# Substitutions in a minibinder against an Oleiphilus PpiC domain-containing protein

The starting design is a 90-residue, three-helix minibinder that rests mainly through helices 2 and 3 on a PpiC domain-containing protein from unclassified Oleiphilus. Every structure here, and every gain, loss or unchanged result, is computed rather than measured.

Target sequence, possibly a single domain: MMFFAFSFGMVLANLLAQNAAQKEVEERAPLLVYKGIDKNLEDLSPEFKERISKLERERRRTLEMAALQMHIYQYAKDHKVSAEQAGKTLFPKSEYEVDSQRVSDFYHANQEHIAKPFYQVEQEITAQLEYQSVKNLKEQLLASLQKSGDLAILPSQ

Starting design: NLKEEIEKIETLIKILFRLIKLIKDTIKYAKKTKNPEIQKRLIDLMFDAMDLAEDVVDMLKNGATQSEVNTANVFVILYEQEYKELVKKD

This is the structural model for those sequences.
């Protein structure tokens, strides 16, 4: 099991290094300079490729959360409402609430993979479908802010 | 009881194998797609699946409640559906 996770991390790091190296050669500084030679993600061992990639992903996710909070506070200021009301307006329950029919449809469409009766998994299905709907709303809002130029999440150096 | 604990372990092992397959599939498709937006979303999905796989390994080591196992099962289904939708859009 540990060998599968390690090998898998190496394949992922190689894919990310290939794509990122293409863009970094065009626009970015290297990850580090050793003995006067620029080093990029591709130059790292598989373990450190994977660790750097996870840190960069977590950094980006953290900045996205910060940007959404900034936007909620700016909306509250601009419309003279509480931050709580701004959050409810930007993420209205009607846009992410999952009705019971959709929960039932999910269960029946995936019944061969869910080896439990509906009543034992209904709450988990509902929670995850709502989580996915909220995640989609967040992604749409972030994309809109970036498209308008209101937001730019910059790469680490 | 022992039977319930064995069933949780079997379910978690099945989830782990599904995640490994999903991760391999997302990497393979991300390497071949020419659409940078689809590629970015496949890479994000791949990381999500890796995070879930780490959680499932932790559950196998330290134990898990039935609710945690049910939640992981729903996550792998949702990730598999997201992969299929990204491939369909491309």
């Amino acid at each position: 099991m540990m060998f599968f996770a390690f090998s898998f991390g190496m394949v992922l790091a190689n894919l990310l290094a290939q794509n990122a190296a293409q863009k970094e050669v065009e626009e970015r500084a290297p990850l580090l300079v050793y003995k006067g030679i620029d080093k990029n993600l591709e130059d790292l061992s598989p373990e450190f490729k994977e660790r750097i990639s996870k840190l960069e992903r977590e950094r980006r996710r953290t900045l996205e959360m910060a940007a959404l909070q900034m936007h909620i506070y700016q909306y509250a200021k601009d419309h003279k409402v509480s931050a709580e009301q701004a959050g409810k307006t930007l993420f209205p329950k009607s846009e992410y609430e999952v009705d019971s029919q959709r929960v039932s449809d999910f269960y029946h469409a995936n019944q061969e993979h869910i080896a439990k009766p509906f009543y034992q998994v209904e709450q988990e299905i509902t929670a995850q479908l709502e989580y996915q709907s909220v995640k989609n709303l967040k992604e749409q809002l972030l994309a809109s802010l970036q498209k308008s130029g209101d937001l730019a999440i910059l790469p680490s150096q | 009881n022992l039977k319930e604990e064995i069933e949780k372990i079997e379910t978690l092992i099945k989830i782990l194998f599904r995640l490994i397959k999903l991760i391999k599939d997302t990497i393979k498709y991300a390497k071949k797609t020419k659409n940078p937006e689809i590629q970015k979303r496949l890479i994000d999905l791949m990381f999500d699946a890796m995070d879930l796989a780490e959680d499932v390994v932790d559950m196998l080591k330290n134990g898990a409640t039935q609710s945690e196992v049910n939640t992981a099962n729903v996550f792998v289904i949702l990730y598999e559906q997201e992969y299929k939708e990204l491939v369909k859009k491309d």

Binder helix 2 offers acidic side chains to target Lys54, Arg57 and Arg61. Helix 3 covers target Phe106, Ile114 and Ile125, with hydrogen bonds alongside. Each variant is made from, and compared with, the best design so far, called the parent sequence. All substitutions are in the binder.

## p.Lys31Thr and p.Asn73Tyr

Problem: After p.Lys31Thr and p.Asn73Tyr, does binding go down?

Solution: Yes, predicted binding falls sharply. Lys31 only grazes target Leu15, while Asn73 hydrogen-bonds to the backbone of target His113. Bulky tyrosine may disrupt that bond, but the variant has no reliable pose to check.

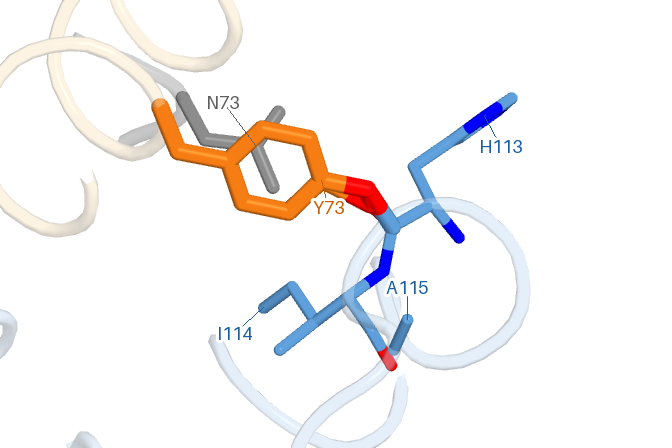
Substitution p.Asn73Tyr by target His113 and Ile114, with the old side chain gray, the new orange and target residues blue. These views use one predicted model apiece and draw its polar contacts as dashes; some don't hold up in repeat predictions, and the text doesn't count them.

## p.Asn70His and p.Asn73Glu

Problem: Do p.Asn70His and p.Asn73Glu affect binding?

Solution: They seem to: modelled binding weakens greatly. Both helix 3 asparagines bond to the target backbone, at Gln120 and His113. The new placement is uncertain, but larger side chains probably miss the geometry those bonds require.

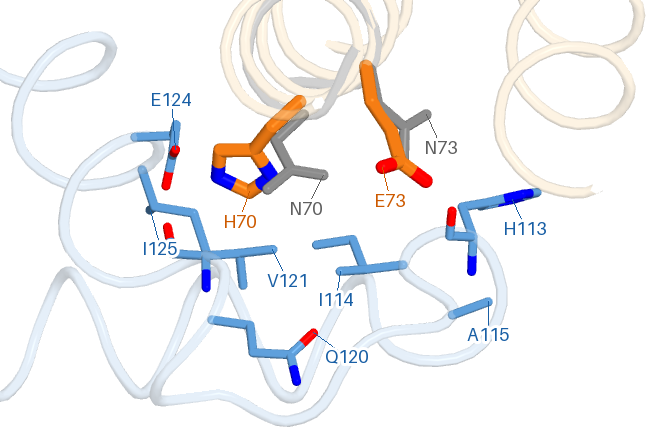
Substitutions p.Asn70His and p.Asn73Glu overlaid on the parent pose, near target His113 and Gln120.

## p.Asp51Asn and p.Asn70Asp

Problem: Good or bad for binding: p.Asp51Asn with p.Asn70Asp?

Solution: Very bad, the prediction says, and no dependable pose emerges. Neutralizing Asp51 forfeits its salt bridge to target Arg57, while Asp70 would put negative charge beside target Glu124. Either could contribute.

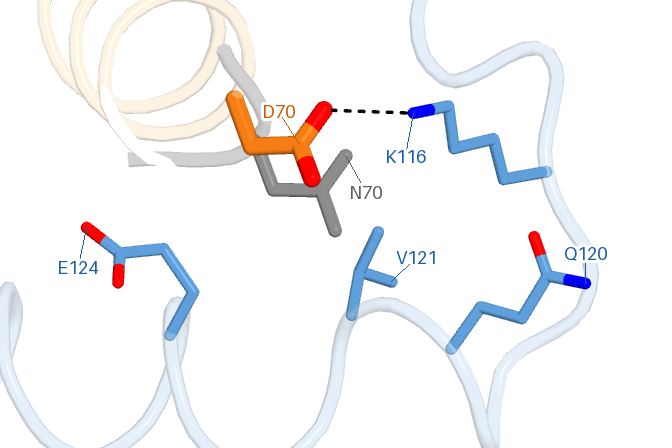
Substitution p.Asn70Asp near target Gln120 and Glu124.

## p.Lys24Gly and p.Ile77Phe

Problem: Does binding drop after p.Lys24Gly and p.Ile77Phe?

Solution: Yes, it is predicted to drop steeply, leaving the binder's position unresolved. Ile77 nestles among target Phe106, Asn110, His113 and Ile114, where phenylalanine may not fit. Lys24 merely brushes target Phe8, but glycine could destabilize helix 1.

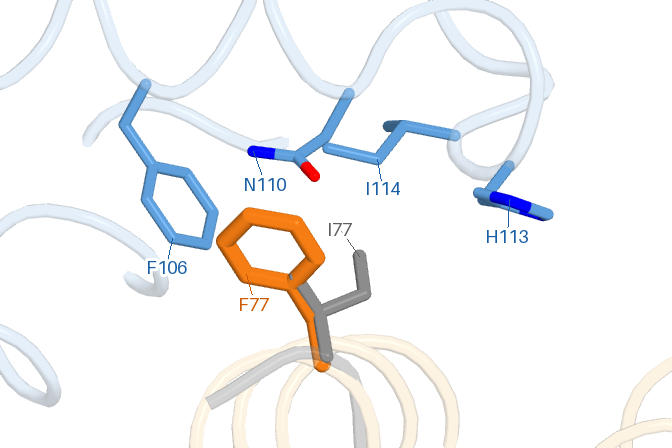
Substitution p.Ile77Phe overlaid on the parent pose, near target Phe106 and Ile114.

## p.Ile27Leu and p.Asn70Leu

Problem: Tell me whether p.Ile27Leu with p.Asn70Leu affects binding.

Solution: It seems to: computed binding is far weaker, without a trustworthy pose. Ile27 hardly reaches target Leu12, so the likelier cause is that Leu70 cannot replace asparagine's hydrogen bond to target Gln120.

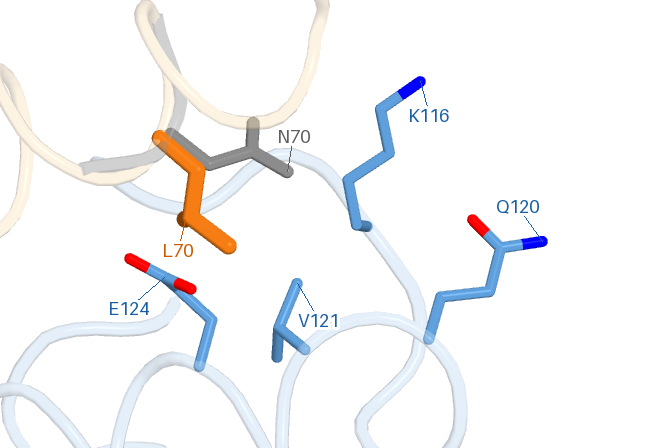
Substitution p.Asn70Leu near target Gln120 and Val121.

## p.Ile27Leu and p.Asp51Thr

Problem: Are p.Ile27Leu and p.Asp51Thr good or bad for binding?

Solution: Neither, as modelled, so the starting design remains the parent sequence. Leu27 settles against target Leu15, Thr51 gives up the bridge to target Arg57, and binder Phe47 leaves target Ser53. This tolerance suggests that replacing Asn70 drives the earlier losses involving positions 27 and 51.

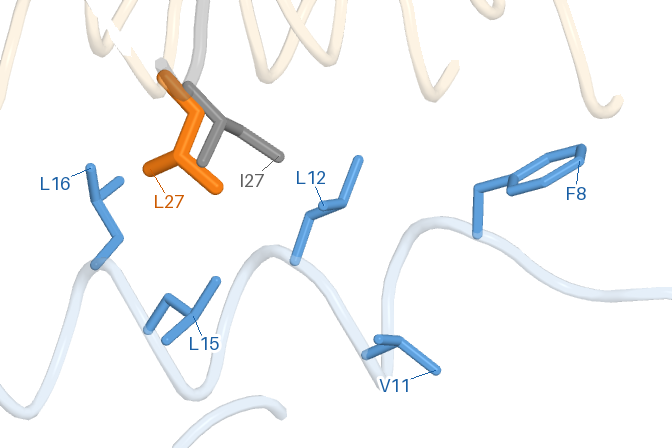
Substitution p.Ile27Leu near target Leu12 and Leu15.

## p.Gln39Lys and p.Gln81Lys

Problem: With p.Gln39Lys and p.Gln81Lys, does binding decline?

Solution: Yes, a large decline is predicted. Gln39 has no stable partner, whereas Gln81 hydrogen-bonds to target Asn110. Lysine may be a poor stand-in for that amide, though the new contacts cannot be established.

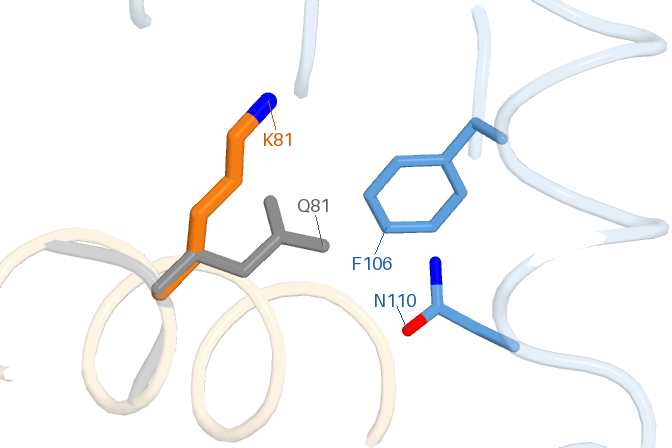
Substitution p.Gln81Lys overlaid on the parent pose, near target Phe106 and Asn110.

## p.Lys31Gln and p.Met46Ile

Problem: Do p.Lys31Gln and p.Met46Ile change binding?

Solution: Apparently so: predicted binding improves, and both enter the parent sequence. Where lysine skims target Leu15, Gln31 packs against it and adds a backbone hydrogen bond with target Gln18. Position 46, previously unengaged, lightly touches target Leu12 and Leu15. The pose shifts, bringing binder Ala30, Gln39 and Ile43 onto Leu15 too. Burying that leucine plausibly helps, though neither substitution can be credited alone.

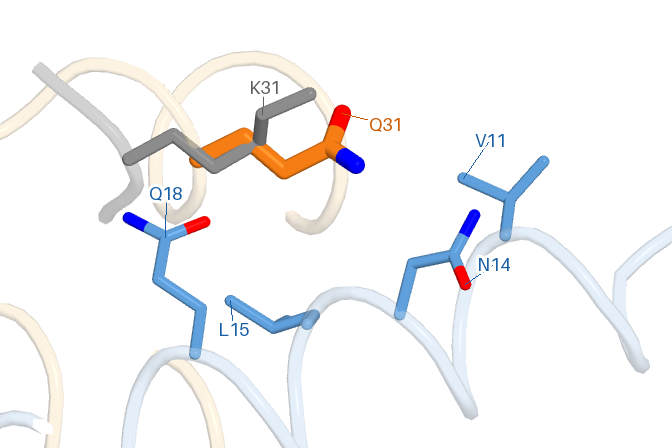
Substitution p.Lys31Gln near target Leu15 and Gln18.

## p.Lys40Asp

Problem: Good or bad for binding: p.Lys40Asp?

Solution: Good, by prediction, and it is carried forward. Lys40 on helix 2 sits near the like-charged target Arg60. Aspartate instead forms salt bridges with target Lys23 and Arg57, a hydrogen bond with Asn19 and a backbone hydrogen bond with Arg57. Binder Asp48 loses its Arg57 bridge, but the better charge match appears to outweigh that.

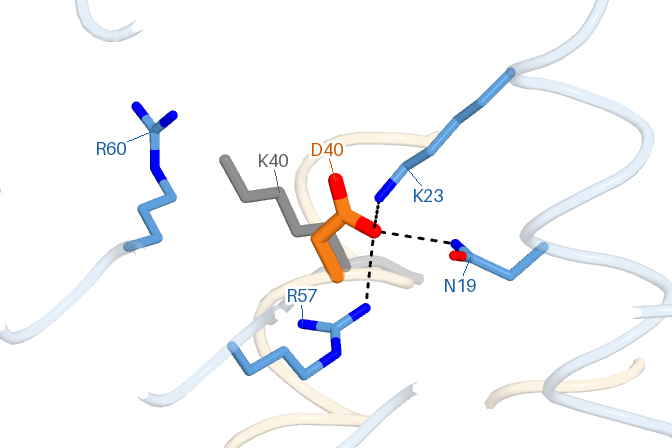
Substitution p.Lys40Asp near target Asn19, Lys23, Arg57 and Arg60.

## p.Gln39Arg and p.Val56Ala

Problem: After p.Gln39Arg and p.Val56Ala, does binding go down?

Solution: No, it is expected to stay level, and neither is kept. Arg39 retains glutamine's contacts with target Leu15 and Asn19 and adds a hydrogen bond to Gln22, without evident benefit. Position 56 has no lasting target contact either way.

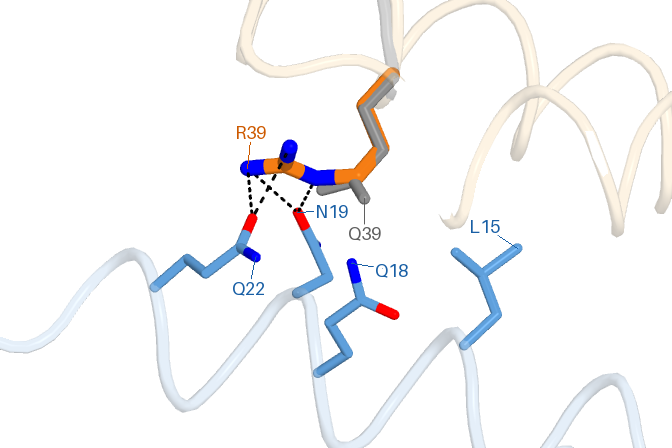
Substitution p.Gln39Arg near target Asn19 and Gln22.

## p.Arg18Ile

Problem: Tell me whether p.Arg18Ile affects binding.

Solution: It doesn't appear to in the model, so the parent sequence stands. Arg18 on helix 1 leans on target His113 and isoleucine does not, suggesting that this contact is dispensable.

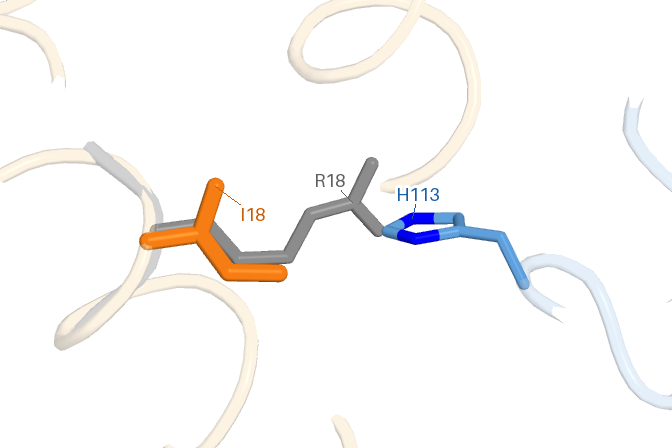
Substitution p.Arg18Ile near target His113.

## p.Val57Glu and p.Phe75Lys

Problem: Are p.Val57Glu and p.Phe75Lys good or bad for binding?

Solution: Good: computed binding improves, and both join the parent sequence. Valine's packing against target Met1 becomes glancing contact with Met1 and Phe4, while Lys75, like phenylalanine, rests on target Gln128. Binder Asp44 gains a salt bridge to target Arg61, but contacts at the substituted positions do not explain the improvement.

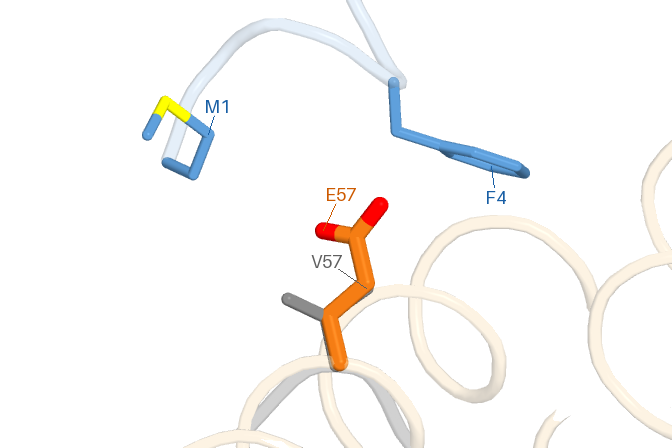
Substitution p.Val57Glu near target Met1 and Phe4.

## p.Lys24Glu and p.Glu68Gln

Problem: Does binding weaken with p.Lys24Glu and p.Glu68Gln?

Solution: No, predicted binding holds steady, and neither is adopted. Lysine and glutamate at 24 both lie against target Phe8, presumably through their carbon stems. Neither residue at 68 steadily engages the target.

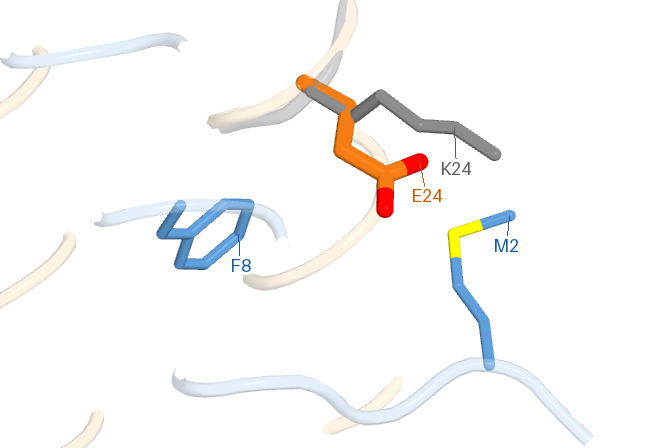
Substitution p.Lys24Glu near target Met2 and Phe8.

## p.Asp40Leu

Problem: Does p.Asp40Leu affect binding?

Solution: It seems to: modelled binding weakens, so Asp40 stays. Leucine touches target Asn19 but loses the hydrogen bonds and the bridges to Lys23 and Arg57. Binder Pro36 gains contacts while Ile20, Ile27 and Gln39 lose packing. Since aspartate outranks both lysine and leucine, negative charge probably matters here.

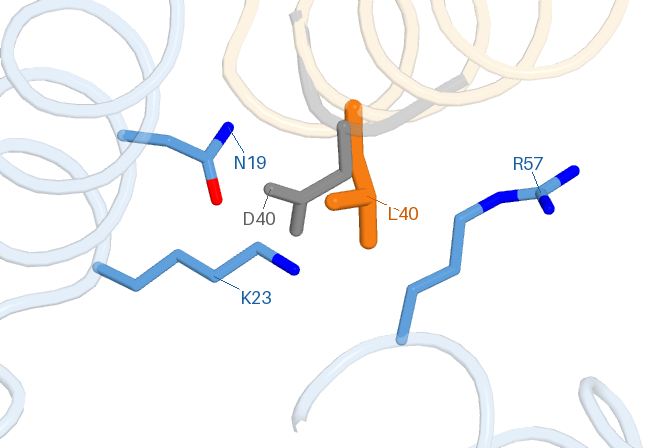
Substitution p.Asp40Leu near target Asn19, Lys23 and Arg57.

## p.Ala30Phe and p.Asn73Asp

Problem: Good or bad for binding: p.Ala30Phe with p.Asn73Asp?

Solution: Bad, as predicted binding falls, and both are dropped. Phe30 extends alanine's contact with target Leu15 to Asn19, but binder Gln31 loses its bond with target Gln18. Asp73 loses the bond to the target His113 backbone, perhaps because it lacks asparagine's donor group. Either change may be responsible.

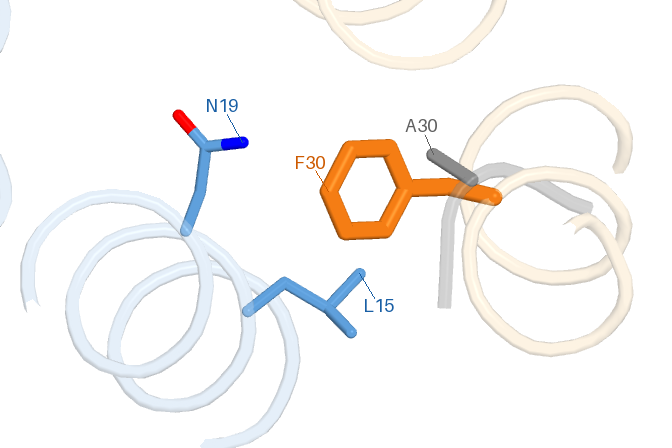
Substitution p.Ala30Phe near target Leu15 and Asn19.

## What the target wants from a binder

The best design combines p.Lys31Gln, p.Lys40Asp, p.Met46Ile, p.Val57Glu and p.Phe75Lys. It ranks far above the start, with a confidently predicted interface.

Final sequence: NLKEEIEKIETLIKILFRLIKLIKDTIKYAQKTKNPEIQDRLIDLIFDAMDLAEDVEDMLKNGATQSEVNTANVKVILYEQEYKELVKKD

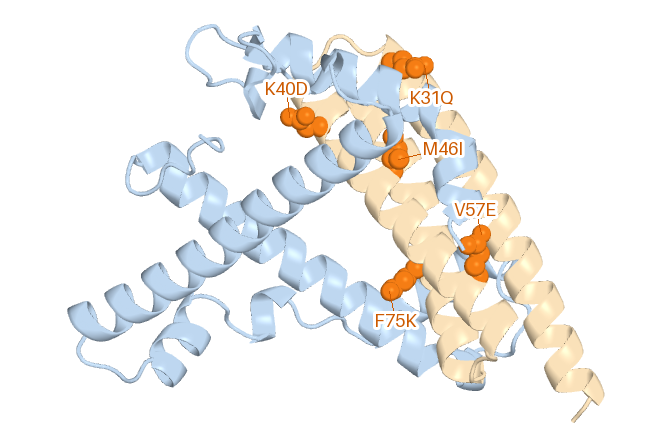
The final complex, with the target pale blue, the binder pale orange and side chains that differ from the start as orange spheres.

The predictions favor nonpolar cover for target Phe4, Phe8, Leu12, Leu15 and Leu16, supplied by binder Ile20, Ile23, Ile27, Ala30, Ile43, Phe47 and Met50, with Gln31 and Gln39 adding hydrogen bonds. They also favor acids on helix 2 facing target Lys23, Arg57 and Arg61, most clearly aspartate rather than lysine or leucine at 40.

On helix 3, they favor aliphatic Val74, Ile77 and Leu78 against target Phe106, flanked by the hydrogen-bonding amides Asn70, Asn73 and Gln81. Every variant replacing one of those amides or Ile77 fares worse, although always with a second substitution, so such changes look best avoided. Binder positions 18, 51, 56 and 68 appear more forgiving, and an extra contact alone does not ensure better predicted binding.